# Changing a minibinder against a TetR-type helix-turn-helix protein

The surface this binder covers is a patch of helices and neighbouring loops, where methionine, tyrosine and threonine side chains lie beside a positively charged arginine. It belongs to an HTH tetR-type domain-containing protein from the Terrabacteria group. The binder is a helical minibinder of 79 residues.

Target sequence: MTTEYSGTGDPARSLALLWRTRDKPSRKGGDLSVERIVRAAIEVADAEGLAALSMRRVAERLGVGTMTLYTHVPGKGELLDVMLDTVYGETARPDEVPGGWRGRLAQIARENFALYLRHPWLLQVATTRPPLGPNVIAKYEYELRAVDGIGLTDLEMDAVVTLVTGYVHGAARPAVETAQASRDTGMTEQQWWHAHAPYLEKVLDPGRFPLAARVGTTAGQEYQAAGDPARAFEFGLARLLDGIEVLVRDRAGAASAGVTGR

Starting binder: SDEELADETADALLGIYSDMQFELRAAGFPPDDPLLREAAERMARVRRNRGDLESLQRLHREVYAFMYAVMAELRRRAQ

Structure prediction before any mutation:
Amino acid sequence: MTTEYSGTGDPARSLALLWRTRDKPSRKGGDLSVERIVRAAIEVADAEGLAALSMRRVAERLGVGTMTLYTHVPGKGELLDVMLDTVYGETARPDEVPGGWRGRLAQIARENFALYLRHPWLLQVATTRPPLGPNVIAKYEYELRAVDGIGLTDLEMDAVVTLVTGYVHGAARPAVETAQASRDTGMTEQQWWHAHAPYLEKVLDPGRFPLAARVGTTAGQEYQAAGDPARAFEFGLARLLDGIEVLVRDRAGAASAGVTGR
Amino acid sequence: SDEELADETADALLGIYSDMQFELRAAGFPPDDPLLREAAERMARVRRNRGDLESLQRLHREVYAFMYAVMAELRRRAQ
Repeated sequence: MTTEYSGTGDPARSLALLWRTRDKPSRKGGDLSVERIVRAAIEVADAEGLAALSMRRVAERLGVGTMTLYTHVPGKGELLDVMLDTVYGETARPDEVPGGWRGRLAQIARENFALYLRHPWLLQVATTRPPLGPNVIAKYEYELRAVDGIGLTDLEMDAVVTLVTGYVHGAARPAVETAQASRDTGMTEQQWWHAHAPYLEKVLDPGRFPLAARVGTTAGQEYQAAGDPARAFEFGLARLLDGIEVLVRDRAGAASAGVTGR
Repeated sequence: SDEELADETADALLGIYSDMQFELRAAGFPPDDPLLREAAERMARVRRNRGDLESLQRLHREVYAFMYAVMAELRRRAQ
């Protein structure tokens, strides 16, 4: 299974589609639209994975000819770009969130974590070349607002947002993988653990592996599973926000010193 | 890069022509039908120009006129 890349199509065609500069509103409703095509494509990716996504598969789901899709969306690469932009519009963006910048970043992190669980195929797409559509840009704007006006430079604001979203991307992978394994194998994580833990006890020599035996036993008893991805996500998020707080406090101290003339 | 864009454009064109061939065959067109032969010839032209971004972008603009002709013929046959 390979990584898919956004932005691999013609940039002019992709941007026109993302902003729908060619999509005329005078077309009759009830006819095929980019929006209907993208929704069907997201449903295919959610249900069957990104490897199953093709123009033909989407056409089958819509009950139309494949060539009809090409009159609206030029190819799979452009379709993936609009799919990505569309799902990035799903995160909640409340105007007020309690807890200041820390609460705002935590809300953003949790929304992004839930998004990966809803659309697991997002983890199969590289994040370094995002589609430049309206929802991706609005999401970035909202995330920057979480840390605006707290004494960070523009580069620091970008770095903090990148740090949080990158953390969520990595933390969501185990959660997505355990959900997929459960679906693919028919075993819950608890069932898998109960089947395998007794054999581990027989082979895990505490004389050779004293930390793995001690820590692994404690964690396994607590989780009743090999891991607890949601707990790990919240633990890491708290630690990450603590580190960002050190930066924010340092900038507040520097601003006070600068105002007083040092 | 231009090389990556050329590869993506070529792959997109081959996909469109392959899907046209699939639809024509599903509609009962014989393998030697002029539309199936022309699609194959156009696919060969795409392959010969792989790596030549300007040529592939021209071919991409040309594909829609052919696609509409295929769609029109499929509609005529369905009547």

Every structure and binding outcome here is computed, and none is measured.

At the start, the binder's first helix rests I16 against target Y70, M20 against target M67 and F22 against target R56. Binder D19 forms a salt bridge with that arginine, and binder E23 hydrogen-bonds to target T66. The binder's third helix covers target M67, Y70 and T71. Each variant is made from the incumbent, the best design so far, and compared with it.

## M to Q at position 71

Should M to Q at position 71 go into affinity maturation? No; it is predicted to undermine binding, and the incumbent stays.

Binder M71, on the third helix, lies against target M67 and T71. With glutamine, no reliable bound arrangement emerges. Glutamine has a similar reach but ends in a polar amide, so this site probably needs a nonpolar side chain.

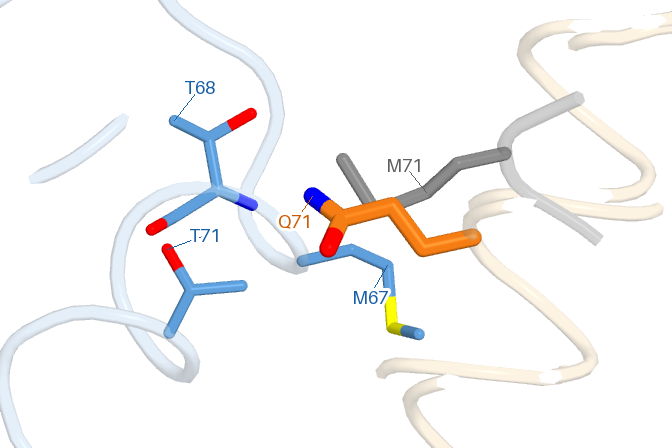
M to Q at binder position 71, with the old side chain gray, the new one orange, and target M67, T68 and T71 blue. Dashes in these pictures mark polar contacts in a single prediction; the text counts only contacts that most of the models share.

## E to T at position 8

Would E to T at position 8 hurt the binder's grip? No, predicted binding holds steady, though without a gain the change is not kept.

The glutamate, on the first helix, touches target T8 in a loop. Threonine retains that contact, hydrogen-bonds to the same residue's backbone and reaches target G9. Extra contacts need not help, perhaps because an exposed loop can bond to water just as well.

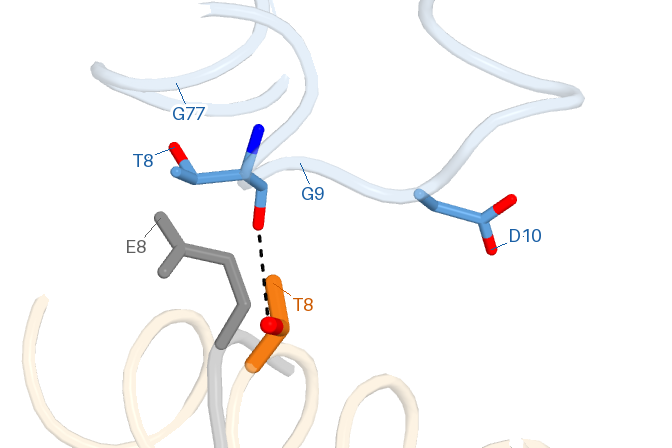
E to T at binder position 8, with target T8, G9, D10 and G77.

## M to V at position 67

What is the consequence of M to V at position 67? Predicted binding is enhanced, and this variant becomes the incumbent.

The binder's methionine, on the third helix, touches target M67 and Y70; the shorter valine touches only M67. Elsewhere, binder Y64 now meets target P74 and hydrogen-bonds to its backbone. Binder E23 trades a hydrogen bond to target T66 for one to the backbone of target M67, while binder E23 and V70 stop packing against that methionine. The smaller side chain may let the helices settle more favourably.

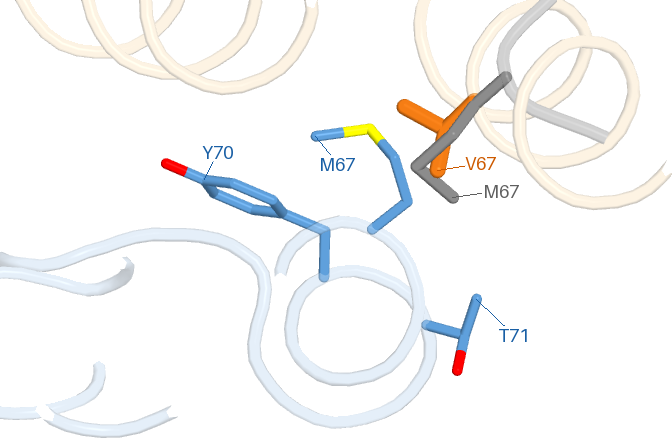
M to V at binder position 67, with target M67, Y70 and T71.

## E to Q at position 23

How would binding shift with E to Q at position 23? It is predicted to weaken sharply, so the glutamate stays.

Binder E23 sits against target G65 and T66 and hydrogen-bonds to the backbone of target T66 and M67. The glutamine variant cannot be placed with confidence. A charged carboxylate can accept hydrogen bonds from neighbouring backbone NH groups through both oxygens, which a neutral amide probably cannot match.

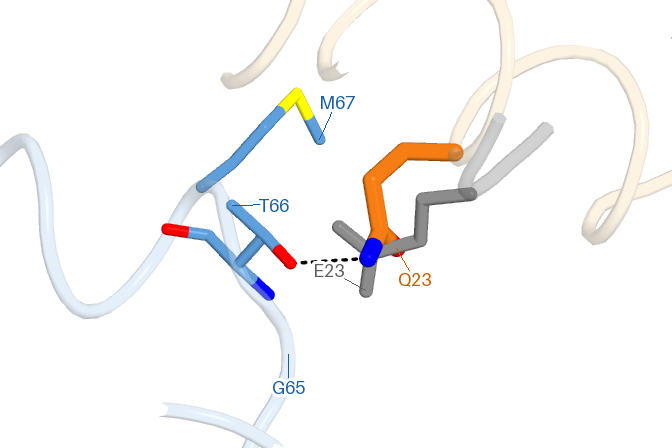
E to Q at binder position 23, with target G65, T66 and M67.

## L to K at position 35

Does L to K at position 35 outperform the incumbent? No; modelled binding is on par, and the change is left behind.

Neither residue makes lasting contact with the target from this spot on the second helix, which may explain the tolerance. Binder Y64 picks up a contact with target Y70, to no evident benefit.

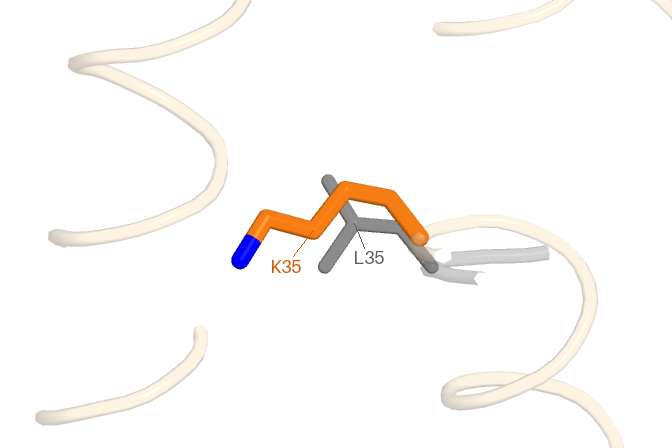
L to K at binder position 35, with no target residue near enough to draw.

## L to R at position 5 and M to R at position 71

With L to R at position 5 and M to R at position 71, would the binder hold on more firmly? No, far less firmly in the prediction, and neither change is kept.

Binder L5 only grazes target T8 and P11, whereas binder M71 nestles among target M67, T68 and T71. With both arginines, there is no dependable model of the complex. Burying a charge at position 71 is the likelier problem, in line with the glutamine result, but this variant cannot separate the two changes.

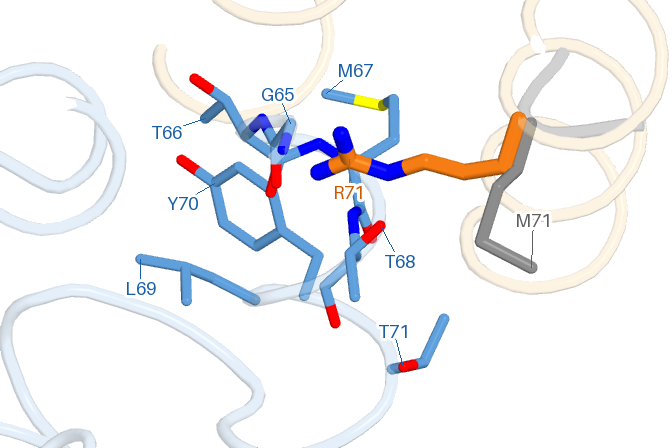
M to R at binder position 71, laid onto the earlier design's pose, with target residues G65 through T71.

## S to D at position 18

Should S to D at position 18 be carried forward? Yes; it boosts predicted binding greatly and gives a new incumbent.

The serine, on the first helix, scarcely reaches target R56. Aspartate forms a salt bridge with it, joining binder D19, and binder L74 gains a contact with target M67. Arginine's broad, positive tip can engage two carboxylates, which plausibly accounts for the gain.

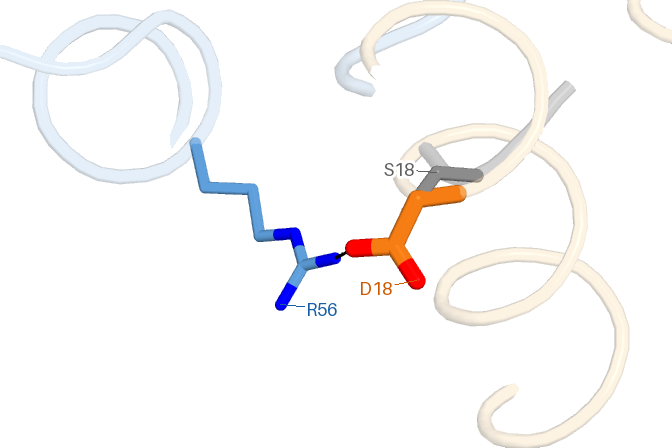
S to D at binder position 18, with target R56.

## L to E at position 74

Would L to E at position 74 loosen the binder's grip? No, binding is expected to stay about the same, and the incumbent stands.

The leucine, on the third helix, leans on target M67, which glutamate only brushes. Binder E23 also stops packing against target T66. Neither contact seems essential, and position 74 may be peripheral enough for a charge to remain in water.

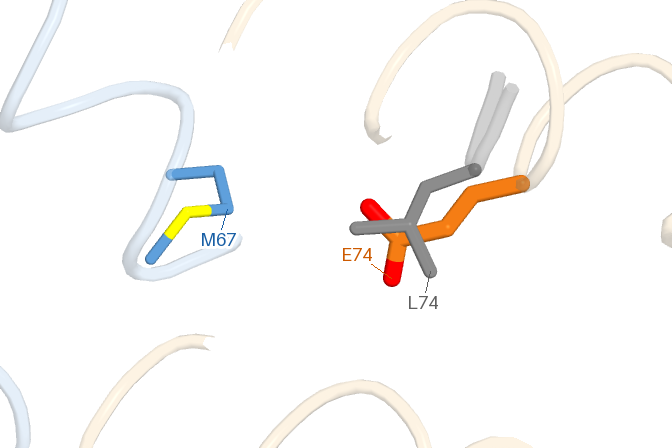
L to E at binder position 74, with target M67.

## F to S at position 22 and Y to I at position 64

What follows from F to S at position 22 together with Y to I at position 64? Computed binding is greatly reduced, and both changes are dropped.

Binder F22 lies against target R56, which serine hardly reaches. Binder Y64 contacts target R13 and P74, with a hydrogen bond to the proline's backbone; isoleucine touches target T71 instead. Binder D19 gains packing against target R56, but binder E23 and L74 lose theirs against target T66 and M67, respectively. Either missing ring could be responsible.

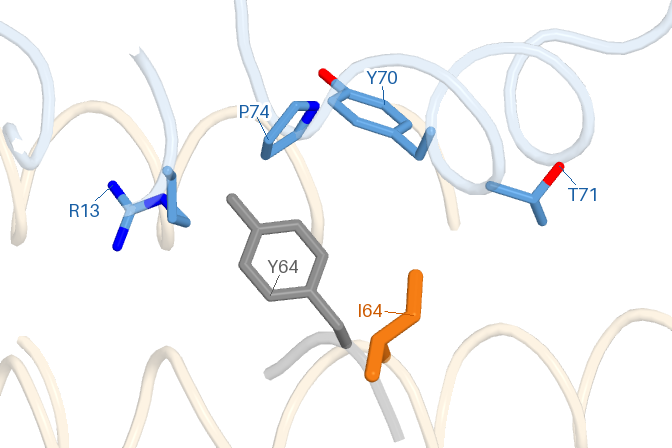
Y to I at binder position 64, with target R13, Y70, T71 and P74.

## I to Q at position 16

How would binding respond to I to Q at position 16? It is predicted to weaken greatly, so the isoleucine remains.

Binder I16 presses against the ring of target Y70, and with glutamine no convincing complex is found. A branched hydrocarbon suits an aromatic surface, whereas an amide would presumably shed water there without finding replacement hydrogen bonds.

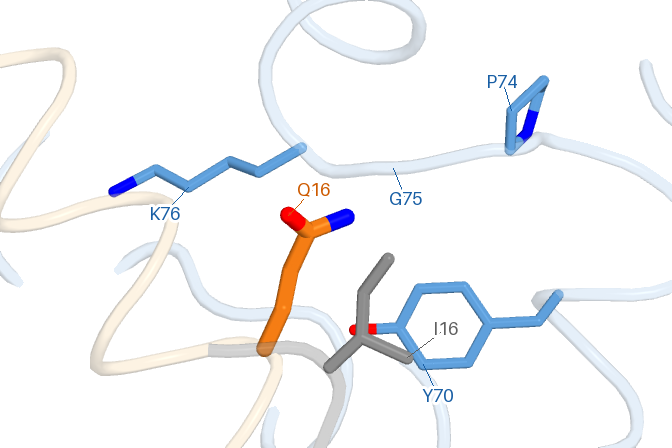
I to Q at binder position 16, with target Y70, P74, G75 and K76.

## T to Y at position 9

Is it fair to say that T to Y at position 9 beats the incumbent? No; it underperforms in predicted binding and is set aside.

The threonine, on the first helix, has no stable target contact. Tyrosine reaches target D10, while binder E23 and L74 lose their packing against target T66 and M67. Much the same losses are tolerated with glutamate at position 74, so the contacts do not readily explain this result.

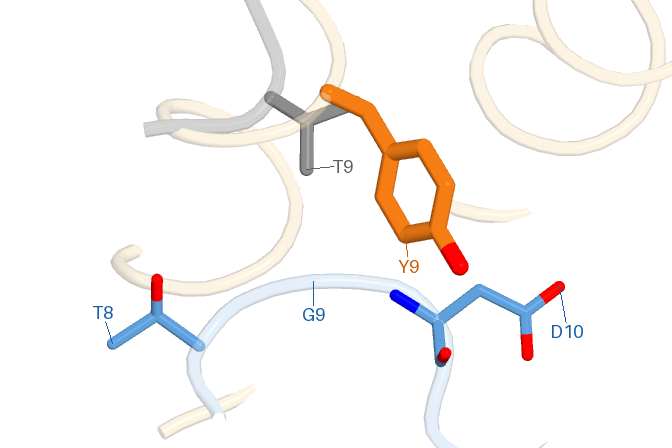
T to Y at binder position 9, with target T8, G9 and D10.

## F to S at position 22

With F to S at position 22 alone, would the binder hold the target more firmly? No, less firmly by prediction, and the incumbent stays.

Serine again gives up the ring's close contact with target R56. Binder D19 packs against the arginine, apparently without compensating, and binder L74 leaves target M67. The setback is smaller than with the paired changes on the same incumbent, suggesting that binder Y64 contributes as well as F22.

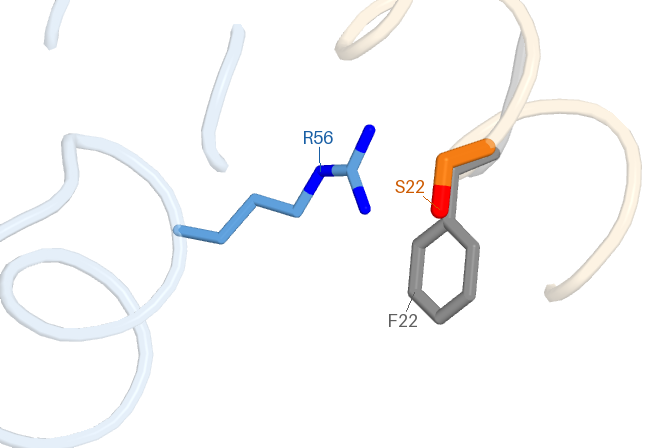
F to S at binder position 22, with target R56.

## G to E at position 15 and L to F at position 59

Should G to E at position 15 and L to F at position 59 be taken up? Yes; together they boost modelled binding, and the variant becomes the incumbent.

The glycine skims target Y70, and glutamate skims both Y70 and K76. Position 59, on the binder's third helix, makes no persistent target contact with either side chain, and binder L74 loses its contact with target M67. These contacts do not explain the gain. Replacing glycine might steady the first helix, or glutamate might attract the lysine, but neither change can be credited alone.

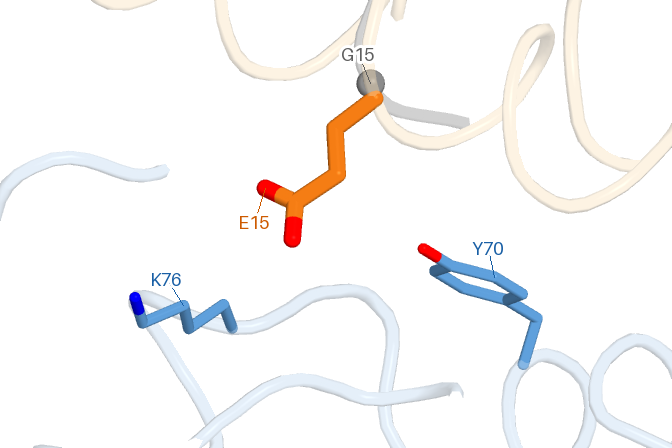
G to E at binder position 15, with target Y70 and K76.

## A to E at position 26

Would A to E at position 26 harm the binder's hold? No, predicted binding stays level, and the change is not adopted.

Neither alanine nor glutamate engages the target consistently from this part of the first helix. Added negative charge seems to bring little without a partner nearby.

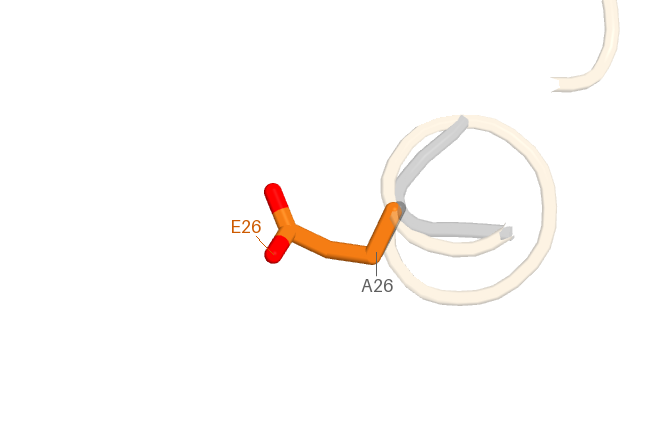
A to E at binder position 26, with no target residue near enough to draw.

## What this target wants from a binder

The best design carries G to E at position 15, S to D at position 18, L to F at position 59 and M to V at position 67. It is predicted to bind far better than the start, with a confidently modelled interface.

Final binder: SDEELADETADALLEIYDDMQFELRAAGFPPDDPLLREAAERMARVRRNRGDLESLQRFHREVYAFVYAVMAELRRRAQ

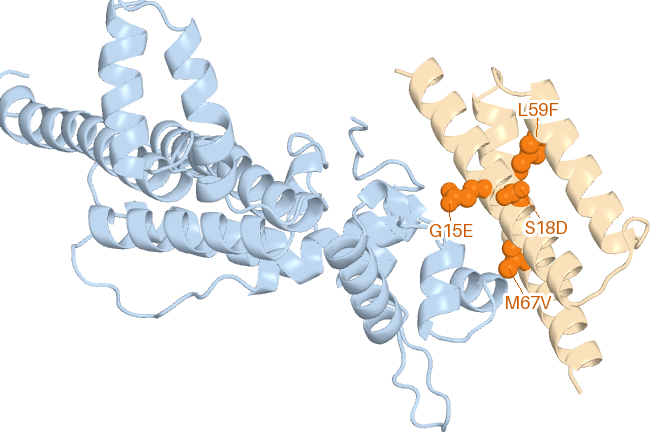
The whole final complex, with the target pale blue, the binder pale orange and side chains that differ from the start as orange spheres.

The predictions favor surrounding target R56 with aspartates at binder positions 18 and 19 and an aromatic ring at 22. They also favor glutamate at binder position 23, facing the backbone of target T66 and M67.

Across target M67, Y70 and T71, they favor nonpolar binder residues: isoleucine at 16, a compact valine at 67 and methionine at 71. Binder Y64 appears to extend the interface usefully to target R13 and P74. Binder D19, M20 and Y68 are never varied, so their roles rest on modelled contacts alone.

The predictions argue against polar replacements at binder positions 16 and 71, neutralising 23, removing the rings at 22 and probably 64, and placing a bulky tyrosine at 9. The changes tried at binder positions 8, 26, 35 and 74 are tolerated but bring no predicted gain.